# A minibinder against a Chryseobacterium SecDF P1 head subdomain protein

The target was a SecDF P1 head subdomain domain-containing protein from Chryseobacterium.

Target sequence, possibly a single domain of the protein: MLLIDKTFTQNFMKYTLLIVGIFISNILFSQNTSEIVDVIPDGEIKEEQNIEAQKYIAEYLNNFFSKKHERINGFYLVIEQKKQNNRNTLEIENIPFLTSKDIKDIMLIKNGDKYPTVSFQFNNTGTSKLQKVTSKNFGNGIAIIIDKEIITMSMISSDIQDGKFEYNSVLPYSETEILIKKLK

Starting binder sequence: SKAEILFEIYELLIKLDESDDLDEDREIASKIAEKVSEYEKLADNDDEYAVIEKIKKYMLNLGFPI

Folding the sequences together gives this model.
Amino acid sequence: MLLIDKTFTQNFMKYTLLIVGIFISNILFSQNTSEIVDVIPDGEIKEEQNIEAQKYIAEYLNNFFSKKHERINGFYLVIEQKKQNNRNTLEIENIPFLTSKDIKDIMLIKNGDKYPTVSFQFNNTGTSKLQKVTSKNFGNGIAIIIDKEIITMSMISSDIQDGKFEYNSVLPYSETEILIKKLK
Amino acid sequence: SKAEILFEIYELLIKLDESDDLDEDREIASKIAEKVSEYEKLADNDDEYAVIEKIKKYMLNLGFPI
Repeated sequence: MLLIDKTFTQNFMKYTLLIVGIFISNILFSQNTSEIVDVIPDGEIKEEQNIEAQKYIAEYLNNFFSKKHERINGFYLVIEQKKQNNRNTLEIENIPFLTSKDIKDIMLIKNGDKYPTVSFQFNNTGTSKLQKVTSKNFGNGIAIIIDKEIITMSMISSDIQDGKFEYNSVLPYSETEILIKKLK
Repeated sequence: SKAEILFEIYELLIKLDESDDLDEDREIASKIAEKVSEYEKLADNDDEYAVIEKIKKYMLNLGFPI
């Protein structure tokens, strides 16, 4: 990443988006006298602005490539979150404390929502490992990593004794199902 | 409006990238979460849901689940 290019590009994009937003708003109010503004459907103009905003956000996020976590699929202890050189970094253990071998069952709960809840049931070994890790690491996090990406992160606030772990997916049911199958 | 919420989210994402303080980052992330929730209540099509998912994934990989 070139420092000058990143900072310069971000400032231009920021000003461009602000100018576009102001310009679009000014077109709505000052394009003509108030008499003509009433003829233009507000919903149509607002939807066009919405589509443009979607594009700019998507382009911004795509310019910052997805962070890869060079680890096999599994459950990882998150030790610390830091800010270094204007970048958020996560200190994550390199070795998972739970893997597919520890999982007895995975259930997706659709409960009427677009985004399912994923419920893991661990076998006896996995239950013991989960209890041990959670009882010793209050205030730390648990991350699930699949294909080198974090798919959830939760804070440890109590020990988990029943061998169950749940998270709310940020993906629709079908995409969540495909993702979770990679842990079996 | 939907567009205004997204422009606010975009500005907050820029502020988050420009910040060099983790406590400030947590505050900015909380504001992003609030604005994403507002947008999600108004969202009604797959393209809008895809934008929401992309924002949530980005924030999650930075360590700020929303």

All structures and binding changes described here were predicted by a computational model, and none was measured.

## The binder's helices and the target's helical face

The first mutant carried K54W, in binder helix 3, and its predicted binding was greatly diminished from the baseline, which was then the starting design. The lysine had formed a hydrogen bond with target N62. With tryptophan, the model could not place the binder reliably, so no new contacts could be read. A rigid, bulky ring was probably a poor substitute for a flexible chain with a polar tip.

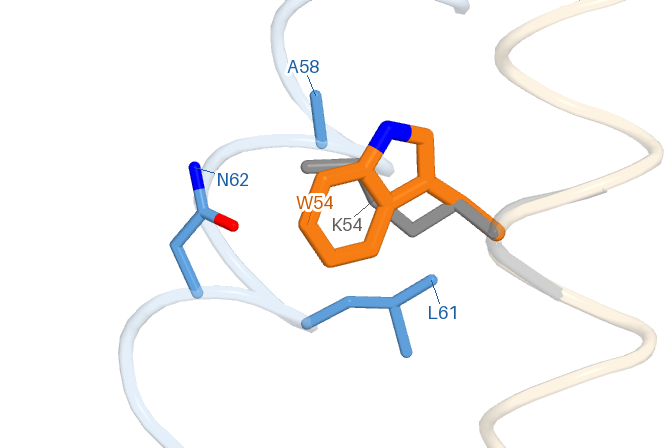
K54W near target A58, L61 and N62, with the mutant laid onto the earlier pose, the old side chain in gray, the new one in orange and target residues in blue. Here and below, any dashes link polar atoms that lie close in one sampled model; the text counts only contacts that most of the models share.

Y39S was expected to make binding far weaker than the baseline's. The binder's tyrosine had hydrogen-bonded to target N50, whereas the mutant had no dependable docking position. Serine retained a hydroxyl group but presumably held it too close to the backbone to reach the same partner.

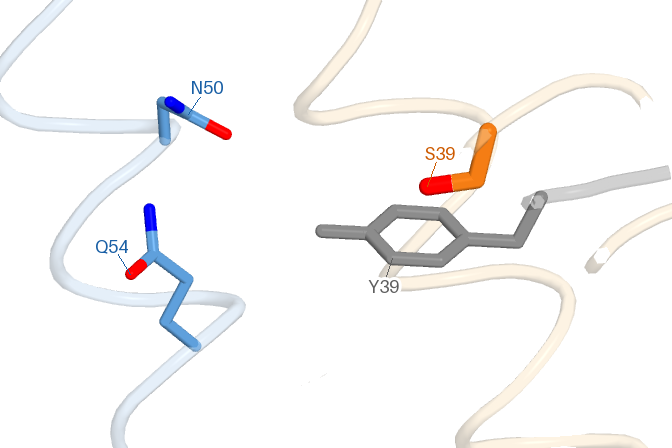
Binder mutation Y39S with target N50 and Q54.

Against the target, K54D made for a much worse binder in the prediction. The lysine that had bonded to target N62 became a short acid, and the complex was again too uncertain to interpret. Since both an aromatic and an acidic replacement fared badly, this helix 3 position seemed to depend on lysine's reach, its positive charge or both.

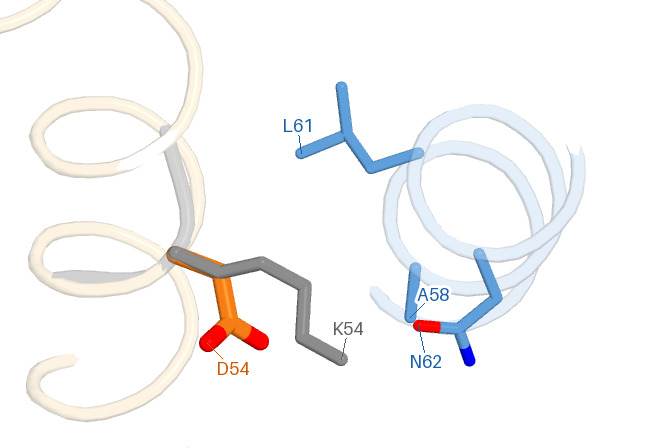
K54D superimposed on the earlier pose, beside target A58, L61 and N62.

Predicted affinity after L13V, in binder helix 1, showed no real departure from the baseline. Valine still rested against target Y60 but lacked the backbone hydrogen bond that leucine had made to it. Meanwhile, binder D17 gained a hydrogen bond to that tyrosine and binder K54 met target A58, which may have offset the loss. The mutation was not kept.

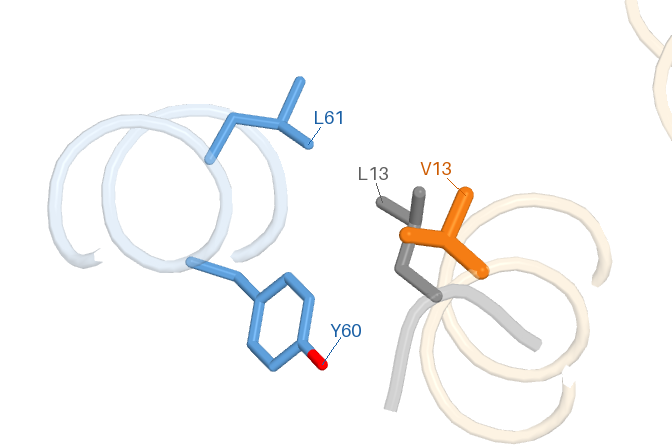
Binder mutation L13V beside target Y60 and L61.

L6F, also in helix 1, was predicted to give a far looser binder than the baseline. The leucine had nestled among target A53, Q54 and I57, and no trustworthy arrangement emerged for the mutant. Both side chains were hydrophobic, so shape was the likelier problem: the broad ring may not have fitted against the target helix.

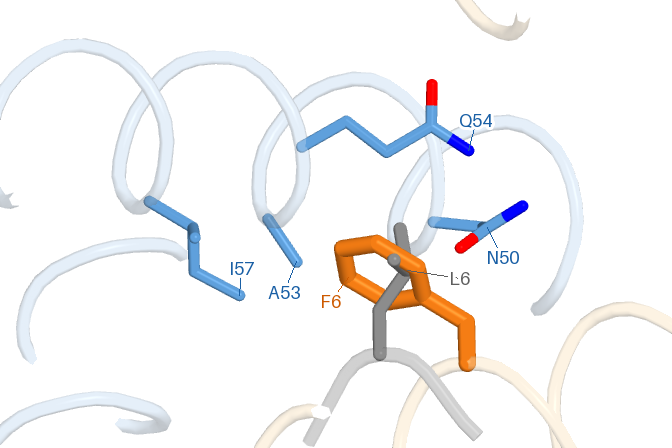
Binder mutation L6F among target N50, A53, Q54 and I57.

The model marked D17I, further along helix 1, as probably a neutral change. Aspartate had only grazed target Y60, F64 and N86. Isoleucine made a backbone hydrogen bond to target N86, and binder L22 gained contact with target K83. The added hydrophobic side chain apparently found little to bury itself against, and the starting design remained the baseline.

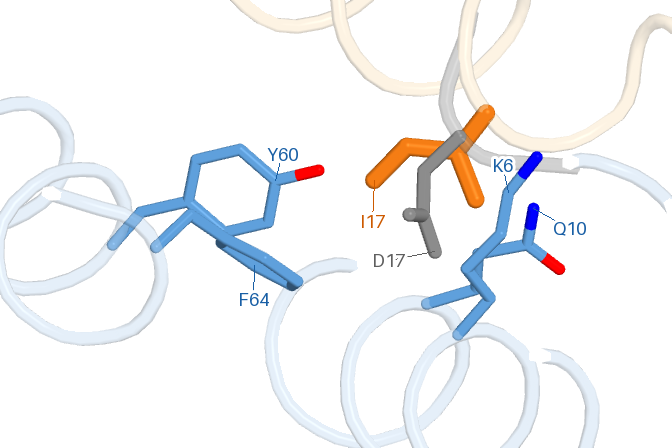
Binder mutation D17I with target K6, Q10, Y60 and F64.

## The packing surfaces of helices 1 and 3

Next came L62F, at the end of binder helix 3, which diminished predicted binding. Like leucine, phenylalanine made a backbone hydrogen bond to target Q81 and lay against target N88. Elsewhere, binder Y10 lost touch with target L17, but the contacts did not clearly explain the decline.

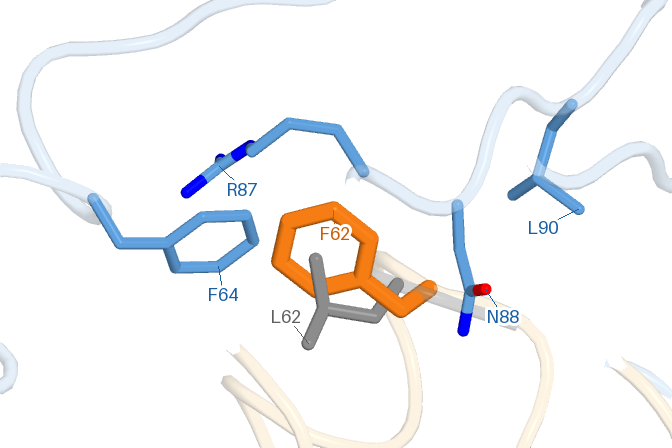
Binder mutation L62F near target F64, R87, N88 and L90.

There was reason to expect weaker binding from A3F, near the start of helix 1. Phenylalanine preserved alanine's contacts with target Q49 and N50 and extended to A53. However, binder F7 lost its own contact with target A53, and binder I9 parted from target I57. The ring seemed to gain its place at its neighbors' expense, and alanine was retained.

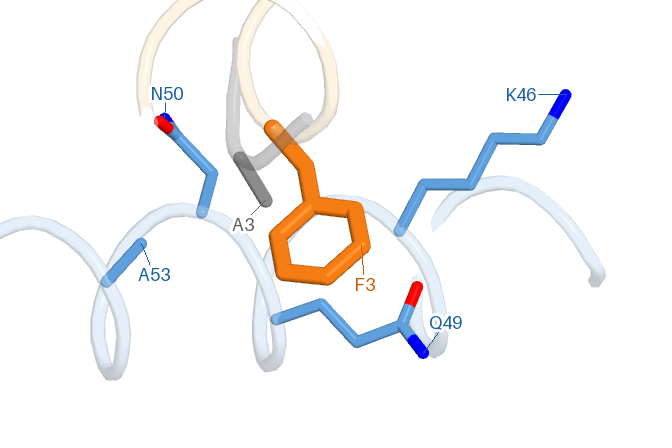
Binder mutation A3F with target K46, Q49, N50 and A53.

Y58M, in helix 3, made for a worse binder in the model. Tyrosine had leaned on target L61, while methionine spread across target Y60, L61, F64 and F65. Further contacts appeared, including binder I55 with target L61 and binder K57 with target F65. In exchange, binder Y10, E18 and L60 lost their respective contacts with target L17, N86 and I150. The flexible side chain may have settled locally while drawing the binder away from other parts of the site.

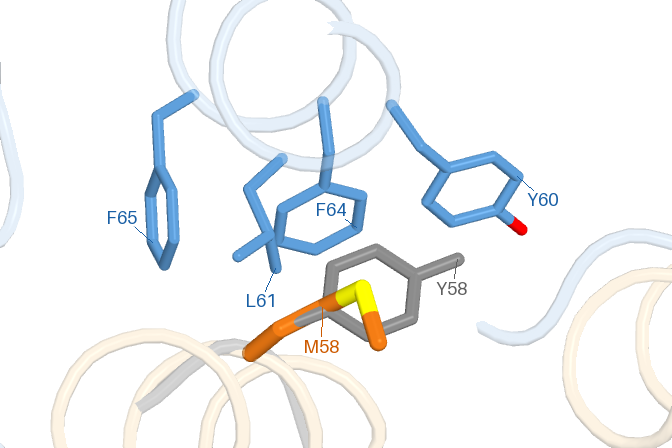
Y58M beside target Y60, L61, F64 and F65, with the old binder laid onto the new pose.

For Y10W, in helix 1, computed affinity stayed about level with the baseline. Tyrosine had touched target L17, I57 and Y60. Tryptophan left Y60, kept the others and reached target M13, K14 and Y56. Its neighbors also changed partners: binder I14 moved from target Y60 to Q10, and binder I9 lost target I57. The larger ring appeared to redistribute the packing without net benefit, and it was not adopted.

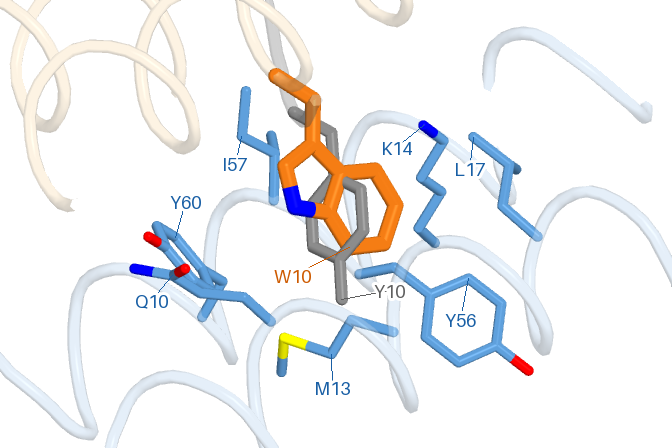
Binder mutation Y10W among target Q10, M13, K14, L17, Y56, I57 and Y60.

L62T was predicted to leave the binder neither appreciably tighter nor looser. Threonine maintained both the backbone hydrogen bond to target Q81 and the contact with target N88, suggesting that a smaller side chain sufficed at the end of helix 3. Among other shifts, binder Y10 lost target L17, so that loss alone was unlikely to explain the decline with L62F. The baseline was still the starting design.

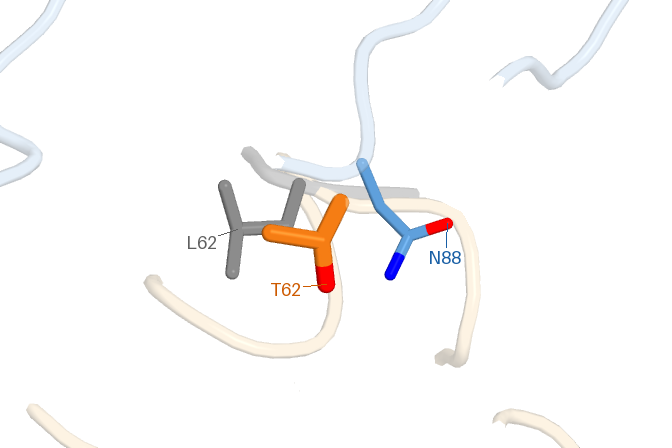
Binder mutation L62T next to target N88.

## Helices 2 and 3 against the target's strands

The model marked D25S, in binder helix 2, as a better binder than the baseline. Aspartate had lain against target K83, formed a salt bridge with it and hydrogen-bonded to target N88. Serine kept only the packing against K83. Elsewhere, binder Y10 gained a hydrogen bond to the backbone of target M13, and binder D17 and D20 met target Q10 and Q84, respectively, while some contacts with target N86, K114 and I150 lapsed.

Surface salt bridges often contribute little, because their charges must give up favorable interactions with water. A small, neutral residue may also have let the surrounding interface settle more comfortably. This mutant became the baseline.

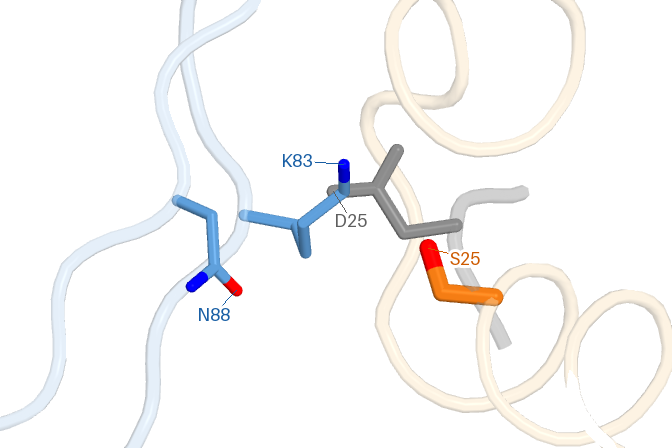
Binder mutation D25S with target K83 and N88.

N61Q, in helix 3, was then added to the D25S baseline, and it enhanced predicted binding. Asparagine had hydrogen-bonded to target H69 and to the backbone of target I150. Glutamine preserved those bonds and also pressed against I150, so its extra methylene plausibly added packing without sacrificing the amide's partners. Binder Y49 regained target K114 and binder E53 met target P172, although helix 1 gave up contacts with target Q10, M13 and K14. The baseline now carried both mutations.

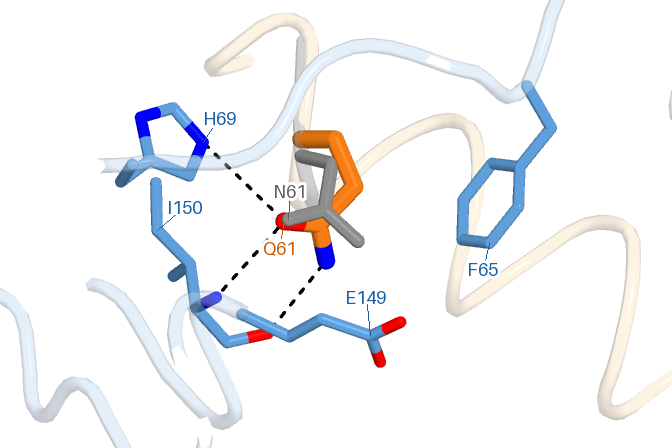
Binder mutation N61Q near target F65, H69, E149 and I150.

S25Q, back in helix 2, was expected to make binding far weaker than this new baseline's. Serine had sat against target K83, whereas glutamine scarcely brushed K83 or N88. The target lysine lost its hydrogen bond to the backbone of binder L16 and engaged binder D17 and D20 instead. Taken with the preference for serine over aspartate, this suggested that position 25 suited a small residue and that a longer one disturbed the arrangement around the lysine. Serine stayed.

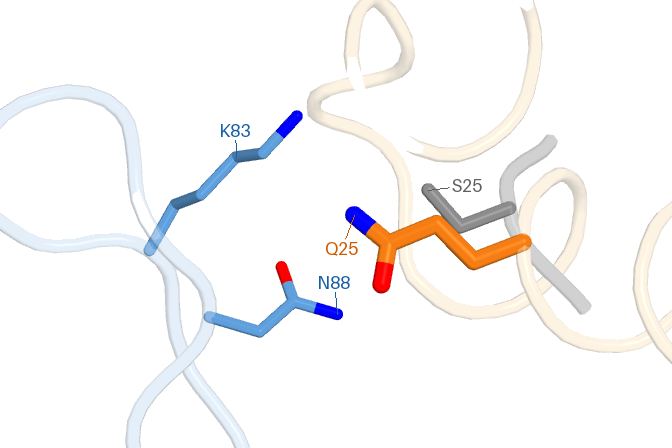
Binder mutation S25Q beside target K83 and N88.

Against the target, L62R made for a much worse binder in the prediction. In the baseline, leucine had made backbone hydrogen bonds to target Q81 and N88 and rested on N88. Arginine abandoned these and lay against target F64. Binder D20 gained a salt bridge to target R87, but binder L16 and S19 lost their backbone bonds to target K83, and binder L13 no longer packed against target Y60. With threonine tolerated and phenylalanine unfavorable, the position seemed short of room, and arginine's charge may have added to the cost. The mutation was discarded.

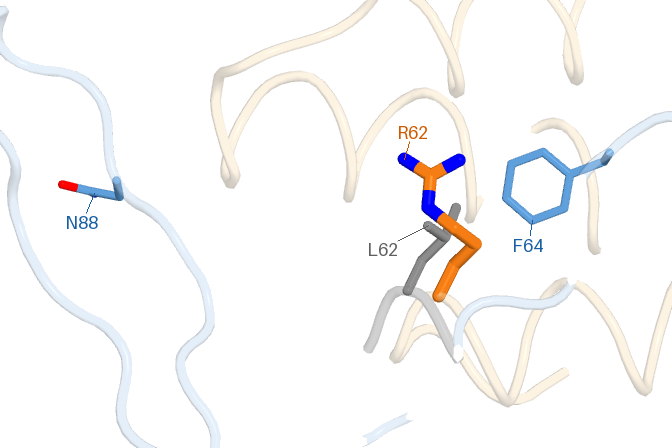
Binder mutation L62R with target F64 and N88.

## The interface as a whole

The best design overall carried D25S and N61Q. It was predicted to bind far better than the starting design, and its interface was modelled with confidence.

Final binder sequence: SKAEILFEIYELLIKLDESDDLDESREIASKIAEKVSEYEKLADNDDEYAVIEKIKKYMLQLGFPI

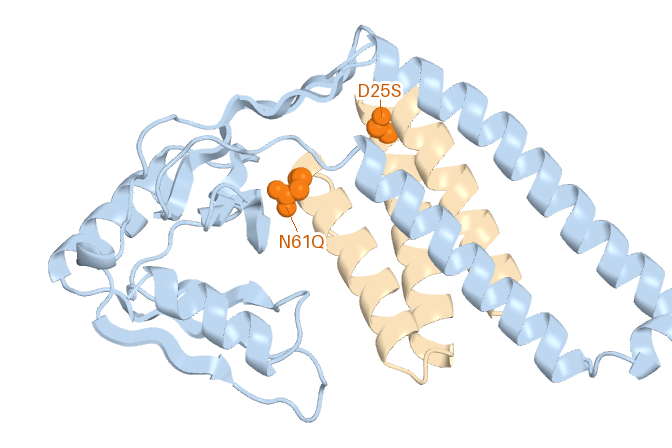
The whole final complex, with the target in pale blue, the binder in pale orange and the side chains changed by D25S and N61Q as orange spheres.

On the target's helical face, the predictions favored a binder with leucine at position 6 against target A53, Q54 and I57, tyrosine at 39 reaching target N50, and lysine at 54 bonding to target N62. They also preferred a small alanine at 3 and an aromatic tyrosine at 58. Binder positions 10, 13 and 17 each tolerated the replacement tried there.

Along the target's strands, the predictions favored a small, neutral serine at binder position 25 beside target K83, and a glutamine at 61 that both bonded to and packed against target I150. Position 62 suited leucine or threonine, with its backbone bonded to target Q81. The changes they disfavored were added bulk at 3, 6, 25 or 62, a short side chain at 39, an aromatic or acidic residue at 54, and methionine at 58, even where the new side chain touched more of the target.